# Design review: a nanobody against rice thioredoxin Y

The nanobody covered the surface around the conserved active-site motif of chloroplastic thioredoxin Y from Oryza sativa subsp. japonica. This largely nonpolar patch of the thioredoxin domain takes in the helix that begins at the motif and the loops beside it.

Target sequence: VQAKKQTFSSFDELLEKSEKPVLVDFYATWCGPCQYMVPILQEVSEKLGDKIQVVKIDTEKYTSIANRYQIEALPTFIIFKNGKPCHRFEGALPANQLIQQIESALE

Starting nanobody (VHH): EVQLVESGGGLVQPGGSLTLSCAASGFSISTYFMAWYRQAPGKKRELVAGILPDGSPQYMDSVKGRFTISRDNAKNSVYLQMNSLRAEDTAVYYCAADHLRRIGLQYWGQGTLVTVSS

In silico complex, binder last:
Amino acid sequence: VQAKKQTFSSFDELLEKSEKPVLVDFYATWCGPCQYMVPILQEVSEKLGDKIQVVKIDTEKYTSIANRYQIEALPTFIIFKNGKPCHRFEGALPANQLIQQIESALE
Amino acid sequence: EVQLVESGGGLVQPGGSLTLSCAASGFSISTYFMAWYRQAPGKKRELVAGILPDGSPQYMDSVKGRFTISRDNAKNSVYLQMNSLRAEDTAVYYCAADHLRRIGLQYWGQGTLVTVSS
């Protein structure tokens, strides 16, 4: 019997085990604005990697997680601190604005 | 009726240049993410360049430094300047608009063919 690993369990475990805030990028592979954000998220990871963990959730693979957080636009970003959502924003944005959102949520 | 109409495609030699245009009607592009995609024969459609409502662009690695996306909200149009064209740039190019607030709401043009061949 294959061990059942629920997406909730893996995701919840990641949020619980993270020692720093987690920025979650809810995306879909067909989503142009989501693809626009790929190099921007890489830049953010390089600049703020000591302060925040970046995690991506494919909303078509993990529909239960997407429904739980009521994802209605792509991309949607949620920042979790101590396992709890504390900041949420939607849509593609330039790197400086993404960094502003992250830094605001960290302070 | 919402329309995106691409133009400017054609046959060009390697190293050459083309400017693609996309004229939108039936809606304002001013609040939309606008993008160019391409699809070569036998390959999946891929994002080439995107531009936010404020004009901030992003490019896929294979075209950085060679292609420039721009938008003119007053003319309701988006452009792709393609320089230093290569054979692998041969594809049908599509203009698309994505509504940033609604999942799955997007508009597509019919495409314009770019052939890069000696």
């Amino acid at each position: 019997v294959q061990a059942k690993k629920q997406t909730f369990s893996s995701f919840d475990e990641l949020l619980e085990k993270s020692e720093k805030p987690v920025l979650v990028d809810f995306y879909a592979t067909w989503c142009g604005p989501c693809q626009y954000m790929v190099p921007i998220l890489q830049e953010v990871s390089e600049k703020l990697g000591d302060k925040i963990q970046v995690v991506k959730i494919d909303t078509e693979k993990y529909t239960s997680i997407a429904n739980r957080y009521q994802i209605e636009a792509l991309p949607t970003f949620i920042i979790f601190k101590n396992g709890k959502p504390c900041h949420r924003f939607e849509g593609a944005l330039p790197a400086n604005q993404l960094i502003q959102q992250i830094e605001s949520a960290l302070e | 009726e919402v329309q995106l109409v691409e133009s400017g495609g054609g046959l060009v030699q390697p190293g050459g240049s083309l400017t693609l245009s996309c004229a939108a009607s039936g809606f304002s592009i001013s609040t939309y993410f606008m993008a160019w995609y391409r699809q070569a024969p036998g390959k999946k459609r891929e994002l080439v360049a995107g531009i936010l409502p404020d004009g901030s662009p992003q490019y896929m690695d294979s075209v950085k430094g060679r292609f420039t996306i721009s938008r003119d909200n007053a003319k309701n149009s988006v452009y792709l300047q393609m320089n230093s064209l290569r054979a692998e740039d041969t594809a049908v190019y599509y203009c698309a608009a994505d509504h940033l607030r609604r999942i799955g709401l997007q508009y597509w043009g019919q495409g314009t063919l770019v052939t890069v061949s000696s």

Residues are numbered sequentially along each chain, with no antibody scheme. All structures and binding outcomes here were predicted by computation, and none was measured.

At the start, the binder's Phe33, Leu47, Gln58, Asp98 and Leu100 lay along the target helix, between Gly32 and Ile40. Its Leu52 and Ser56 bridged target Tyr36 and the loop bearing Pro94, while its Ile103 reached target Trp30 and the loop around Glu72. Each round made a mutation in the baseline, meaning the best design up to that point.

## CDR1 and CDR2 along the target helix

Round 1 put tryptophan in place of Phe33, a CDR1 residue that rested on target Gly32, Pro33 and Tyr36. The variant was predicted to be a worse binder and was dropped. Tryptophan touched the same residues, so the contacts alone did not explain the loss, though its larger ring may have fitted less comfortably.

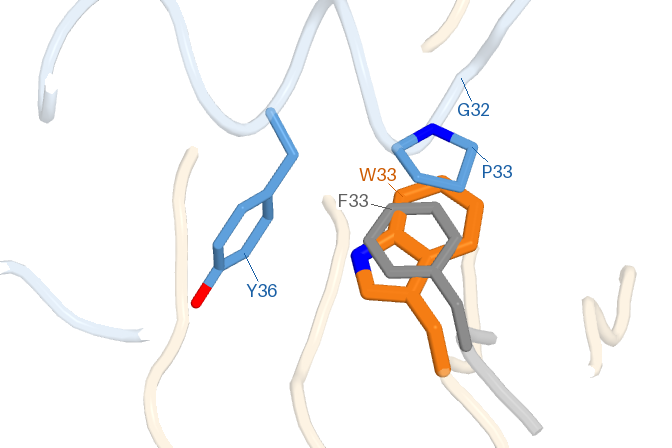
Tryptophan in place of Phe33, with the old side chain gray, the new one orange, and target Gly32, Pro33 and Tyr36 blue. The close-ups each come from a single predicted structure, whose polar contacts are dashed; the text counts only contacts that most of the models share.

Round 2 tried tryptophan in place of Leu52 in CDR2, where leucine packed against target Tyr36, Ala92, Leu93 and Pro94. For this variant, predicted binding deteriorated sharply, and leucine stayed. The binder could no longer be placed reliably, which suggested that the space between helix and loop was too small for an indole ring.

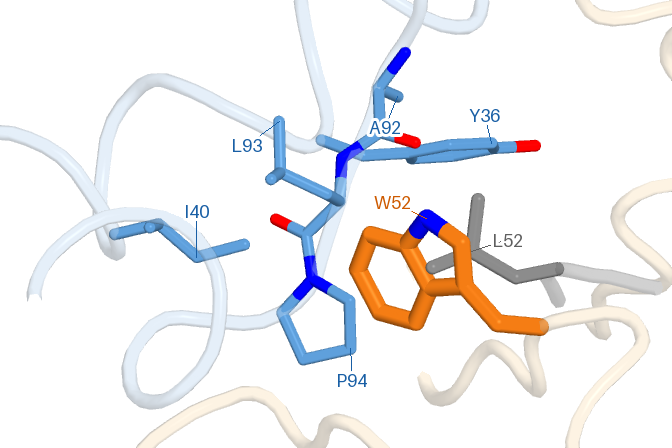
Tryptophan in place of Leu52, with target Tyr36, Ile40, Ala92, Leu93 and Pro94.

Round 3 set tyrosine in place of Phe33, over target Gly32, Pro33 and Tyr36. Modelled binding fell far below the baseline, and the mutation was discarded. No dependable pose emerged. Tyrosine adds only a hydroxyl, which may have lacked either room or a hydrogen-bond partner.

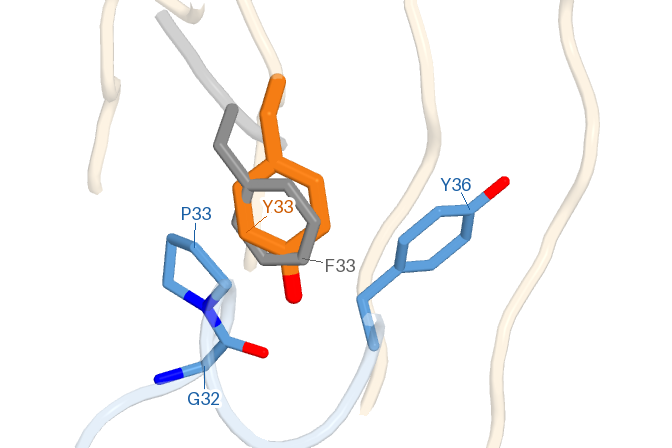
Tyrosine in place of Phe33, with target Gly32, Pro33 and Tyr36.

Round 4 introduced tryptophan in place of Gly50, a CDR2 residue that only grazed target Tyr36. Carrying it, the binder was expected to bind far worse than the baseline, so glycine remained. The bound arrangement became uncertain. The absence of a side chain here probably let the target helix come close.

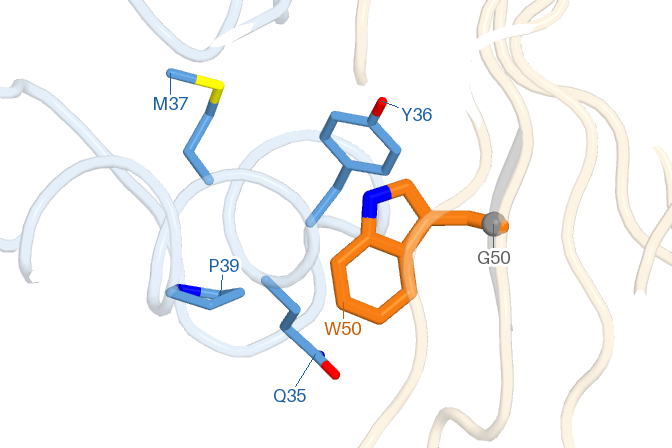
Tryptophan in place of Gly50, with the variant laid onto the earlier pose beside target Gln35, Tyr36, Met37 and Pro39.

Round 5 put valine in place of Gln58, which lay in CDR2 against target Tyr36, Pro39 and Ile40. The computed outcome was a large loss, and the baseline stood. Valine kept Tyr36 and Pro39 but missed Ile40, so the shorter, branched side chain probably lacked reach. A new salt bridge between binder Arg101 and target Glu90 did not compensate.

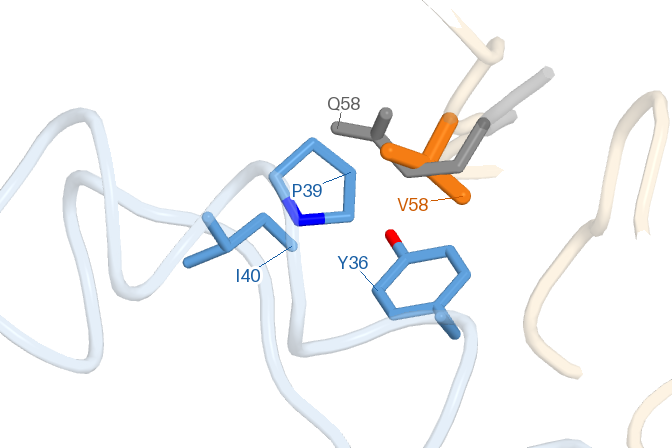
Valine in place of Gln58, with target Tyr36, Pro39 and Ile40.

## CDR3 at the head of the helix

Round 6 tried glutamate in place of Asp98, a CDR3 residue in contact with target Pro33. This was predicted to be a better binder and became the baseline. Glutamate kept that contact and added a hydrogen bond to the backbone of target Gly32. Its extra methylene probably brought the carboxylate within reach of the helix's first turn, where free backbone amides welcome negative charge. The salt bridge from binder Arg101 to target Glu90 also appeared and may have helped.

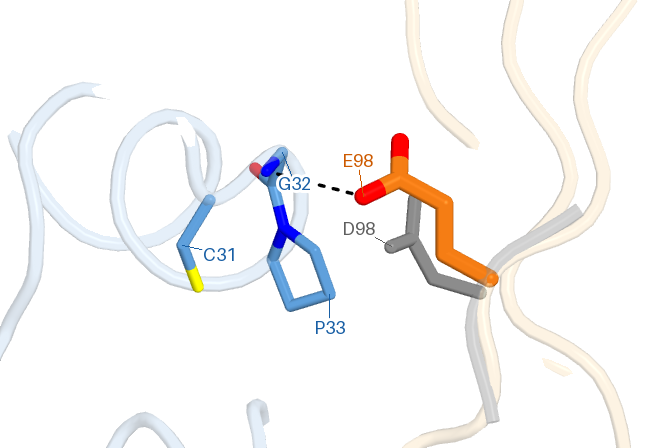
Glutamate in place of Asp98, with target Cys31, Gly32 and Pro33.

## The binder loops around target Tyr36

Round 7 set glycine in place of Leu52, whose side chain met target Tyr36, Ala92, Leu93 and Pro94. For the glycine variant, modelled binding dropped steeply, and leucine was retained. Glycine only brushed Tyr36, and the binder shifted. Its Phe33 left target Pro33, and its Ser56 lost both a hydrogen bond to Tyr36 and contact with Pro94.

In the shifted pose, binder Tyr37 hydrogen-bonded to the backbone of target Gly32, while binder Leu100 met Tyr36 and formed a backbone hydrogen bond with Ala92. These did not make up the difference. Together with round 2, this suggested that leucine anchored the pose by filling a space of about its own size.

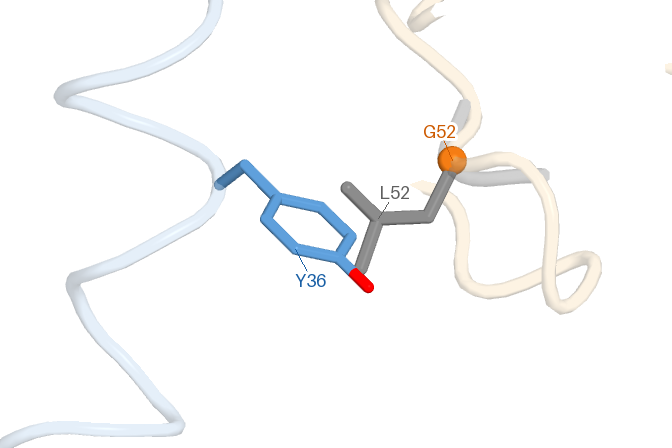
Glycine in place of Leu52, with the old binder laid onto the new pose beside target Tyr36.

Round 8 introduced isoleucine in place of Phe33, the ring covering target Gly32, Pro33 and Tyr36. Predicted binding deteriorated greatly versus the baseline, which was kept. The complex had no well-defined pose. Hydrophobicity alone was apparently insufficient, perhaps because a branched chain cannot offer a flat face.

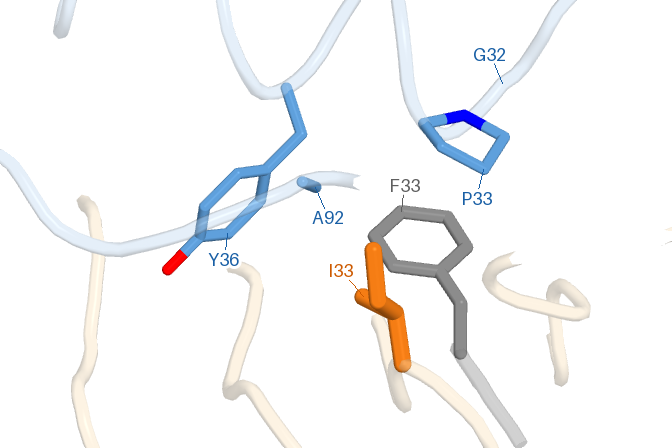
Isoleucine in place of Phe33, with target Gly32, Pro33, Tyr36 and Ala92.

Round 9 put threonine in place of Ser28, a CDR1 residue with no consistent target contact. With threonine, the binder was expected to bind much like the baseline, and the mutation was not carried forward. The new residue found no lasting contact either, which probably explained why its extra methyl mattered little.

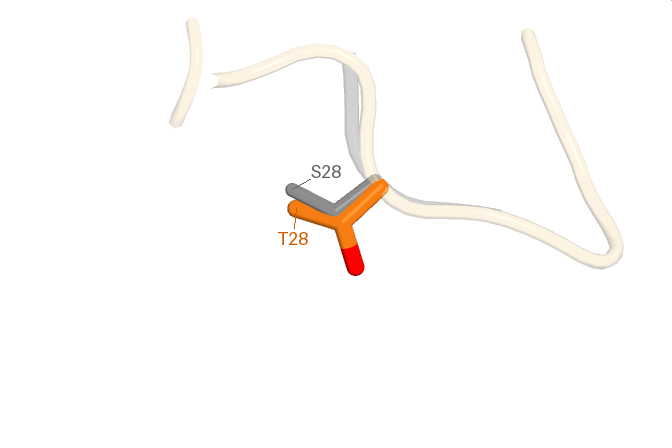
Threonine in place of Ser28, with no target residue near enough to be drawn.

Round 10 placed valine at position 58 again, now alongside Glu98, replacing the glutamine that spanned target Tyr36, Pro39 and Ile40. Against this baseline, the computed outcome was a large loss, and glutamine stayed. Contact with Ile40 disappeared as before, supporting the inference that length mattered here.

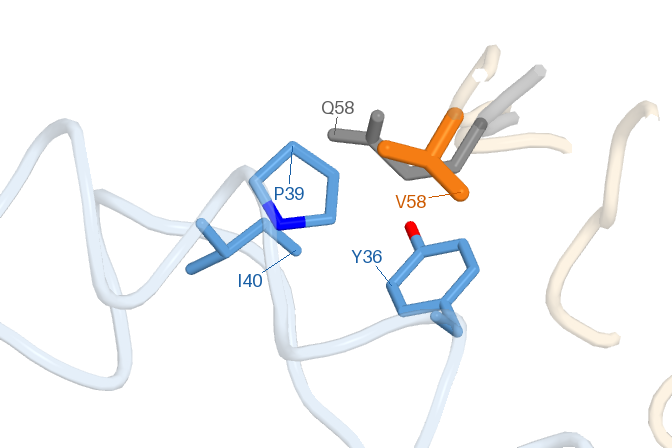
Valine in place of Gln58, with target Tyr36, Pro39 and Ile40.

Round 11 tried tyrosine in place of Pro57, a CDR2 residue at the very edge of target Tyr36. The variant was predicted to be a worse binder and was set aside. Its backbone at position 57 gained a hydrogen bond to Tyr36, so the contacts gave no clear reason for the decline.

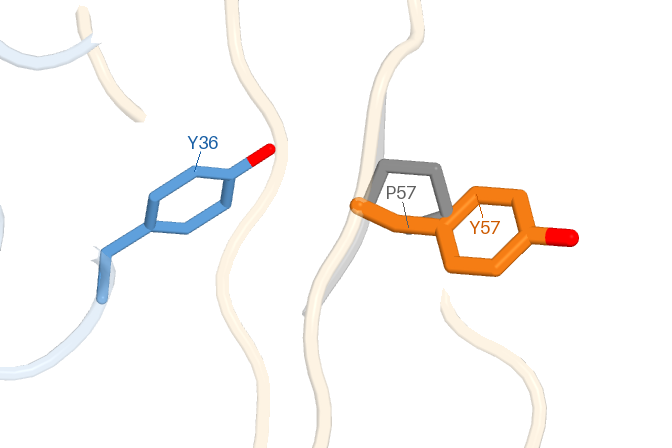
Tyrosine in place of Pro57, with target Tyr36.

## CDR3 against the target's Glu72 loop

Round 12 set alanine in place of Ile103, which in this baseline packed against target Trp30, Glu72, Ala73 and Leu74. For the alanine variant, predicted binding improved, and Ala103 joined Glu98 in the baseline. Alanine gave up Trp30, kept Ala73 and Leu74, and made a backbone-to-backbone hydrogen bond with Glu72. That bond had been present in the starting design but absent from the Glu98 baseline. The smaller side chain probably let the two backbones settle together.

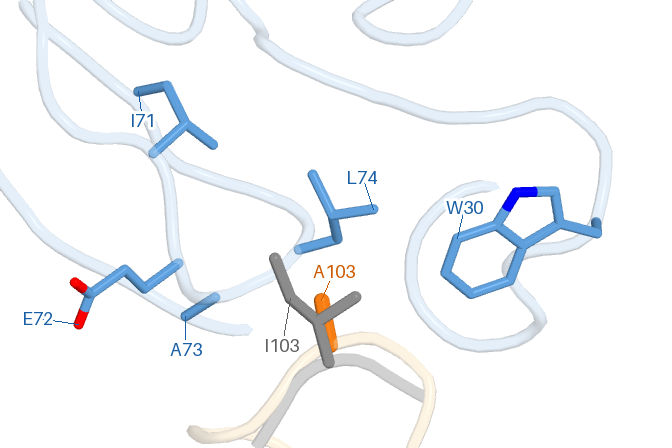
Alanine in place of Ile103, with target Trp30, Ile71, Glu72, Ala73 and Leu74.

## The helix face from Gly32 to Tyr36

Round 13 introduced serine in place of Phe33, which still lay on target Gly32, Pro33 and Tyr36. Modelled binding fell far short of the baseline, and serine was rejected. The binder had no trustworthy placement, plausibly because a small polar side chain left this nonpolar patch uncovered.

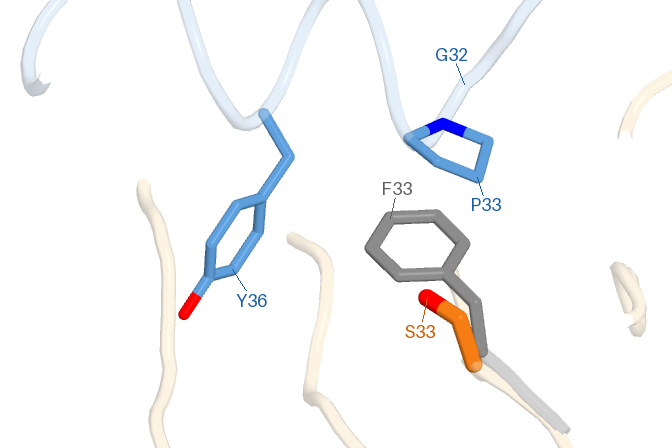
Serine in place of Phe33, with the variant laid onto the earlier pose beside target Gly32, Pro33 and Tyr36.

Round 14 put asparagine in place of Pro57, which made only glancing contact with target Tyr36. Carrying asparagine, the binder was predicted to bind like the baseline, so proline stayed. The new residue's backbone hydrogen-bonded to Tyr36, and binder Tyr37 bonded to the backbone of target Gly32. Both replacements for proline had made the Tyr36 bond without a gain, so it may have been worth little or been offset by lost rigidity.

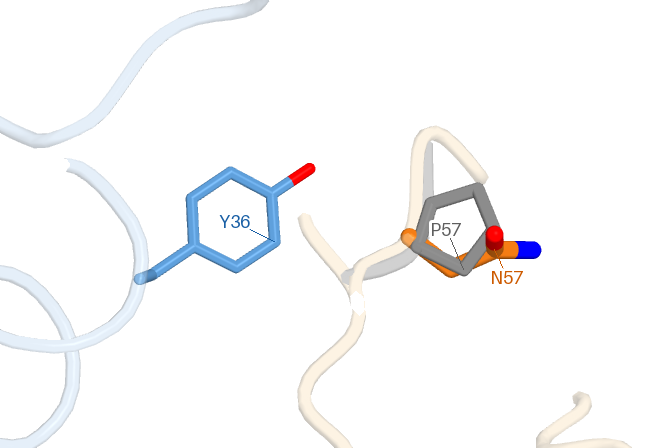
Asparagine in place of Pro57, with target Tyr36.

Round 15 tried valine in place of Phe33, opposite target Gly32, Pro33 and Tyr36. The predicted result was a heavy loss, leaving the baseline unchanged. No reliable complex was obtained. Like isoleucine, valine probably could not reproduce the ring's broad contact.

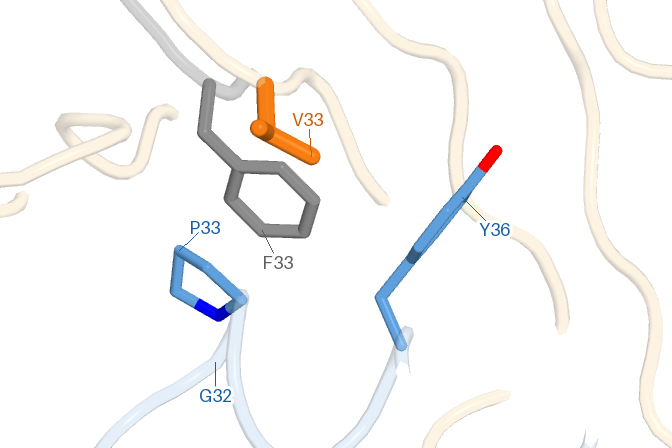
Valine in place of Phe33, with target Gly32, Pro33 and Tyr36.

Round 16 set threonine in place of Phe33, on the same target patch. The variant was modelled as a far worse binder and was dropped. Its position on the target was unresolved. Threonine has roughly valine's shape with serine's hydroxyl, and it likely shared the drawbacks of both.

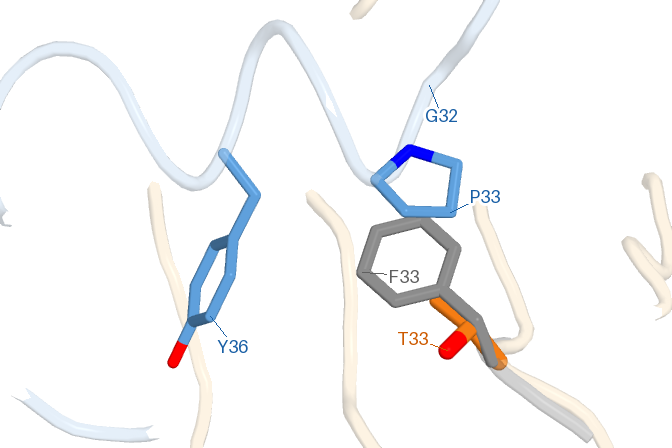
Threonine in place of Phe33, with target Gly32, Pro33 and Tyr36.

## Target Trp30 and the adjoining helix

Round 17 introduced leucine in place of Gly104, a CDR3 residue that lightly touched target Trp30. For this variant, computed binding deteriorated severely, and glycine was kept. Leucine found no stable contact, and neighbouring Ala103 lost its hydrogen bond with target Glu72 and its packing on Ala73. Glycine may have allowed a loop shape that a bulky residue could not.

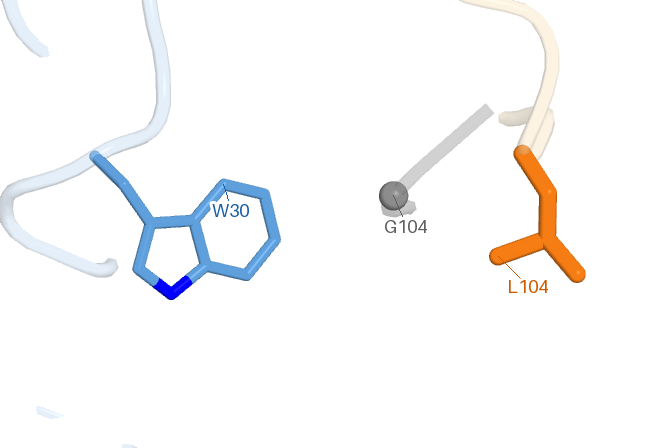
Leucine in place of Gly104, with target Trp30.

Round 18 put isoleucine in place of Phe33, this time with Ala103 present, replacing the ring on target Gly32, Pro33 and Tyr36. Predicted binding sank far below the baseline, and phenylalanine remained. As in round 8, the pose was uncertain, suggesting that the CDR3 mutation had not eased the need for the ring.

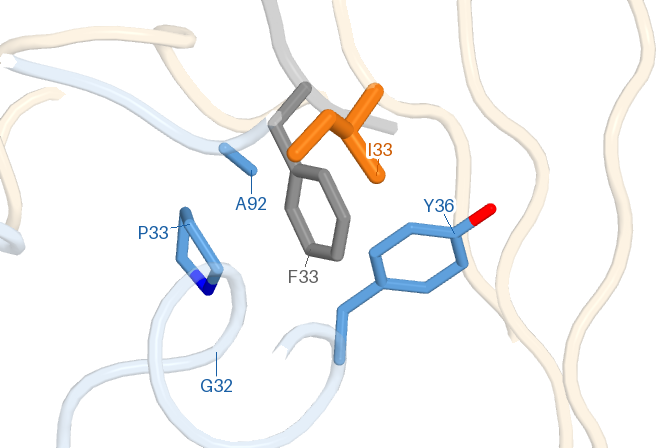
Isoleucine in place of Phe33, with target Gly32, Pro33, Tyr36 and Ala92.

Round 19 tried phenylalanine in place of Gly104, which skimmed target Trp30. Carrying it, the binder was expected to bind worse than the baseline, and it was not adopted. The ring packed on Trp30, but binder Ala103 again lost its hydrogen bond with target Glu72. The aromatic contact may have softened the loss relative to leucine, while the broken bond offered a likely cause common to both.

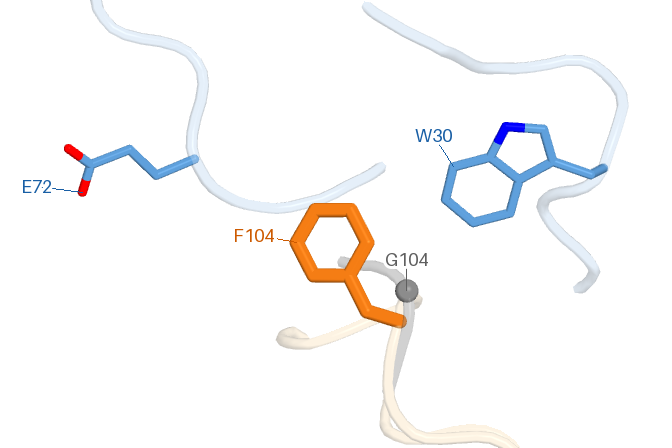
Phenylalanine in place of Gly104, with target Trp30 and Glu72.

## The interface as a whole

The best design carried glutamate in place of Asp98 and alanine in place of Ile103. It was predicted to bind better than the start, with a confidently modelled interface. In that model, binder Arg101 packed against target Glu90 and hydrogen-bonded to its backbone.

Final sequence: EVQLVESGGGLVQPGGSLTLSCAASGFSISTYFMAWYRQAPGKKRELVAGILPDGSPQYMDSVKGRFTISRDNAKNSVYLQMNSLRAEDTAVYYCAAEHLRRAGLQYWGQGTLVTVSS

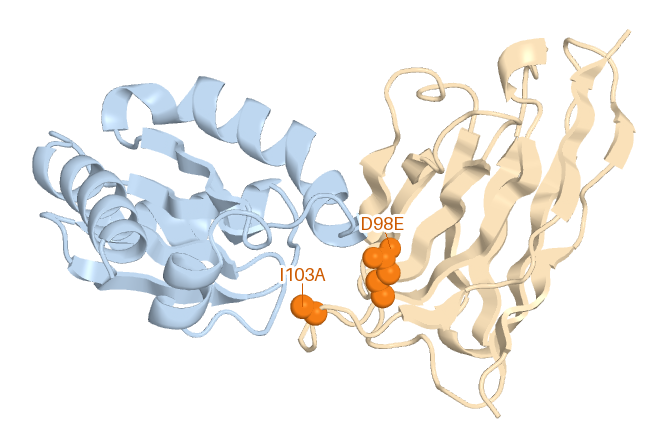
The whole final complex, with the target pale blue, the binder pale orange, and binder Glu98 and Ala103 as orange spheres.

The predictions favored a binder anchored around target Tyr36 by Phe33, Leu52 and Gln58. Position 33 needed a plain phenyl ring: tryptophan was worse, and tyrosine and every non-aromatic replacement tried were far worse. Position 52 suited a medium-sized hydrophobic side chain, and position 58 apparently needed one long enough to reach target Ile40. The binder's Leu47, Ser56, Leu100 and Arg101 also made contacts but were never varied.

In CDR3, the predictions favored side chains that allowed hydrogen bonds to the target's backbone: glutamate at 98 to reach Gly32, and alanine at 103, followed by glycine at 104, to lie along Glu72. They disfavored bulk at binder positions 50, 52, 57 and 104, as well as removing the side chain at 52. New contacts elsewhere did not improve predicted binding when they came at the expense of the packing on the helix or the bond to target Glu72.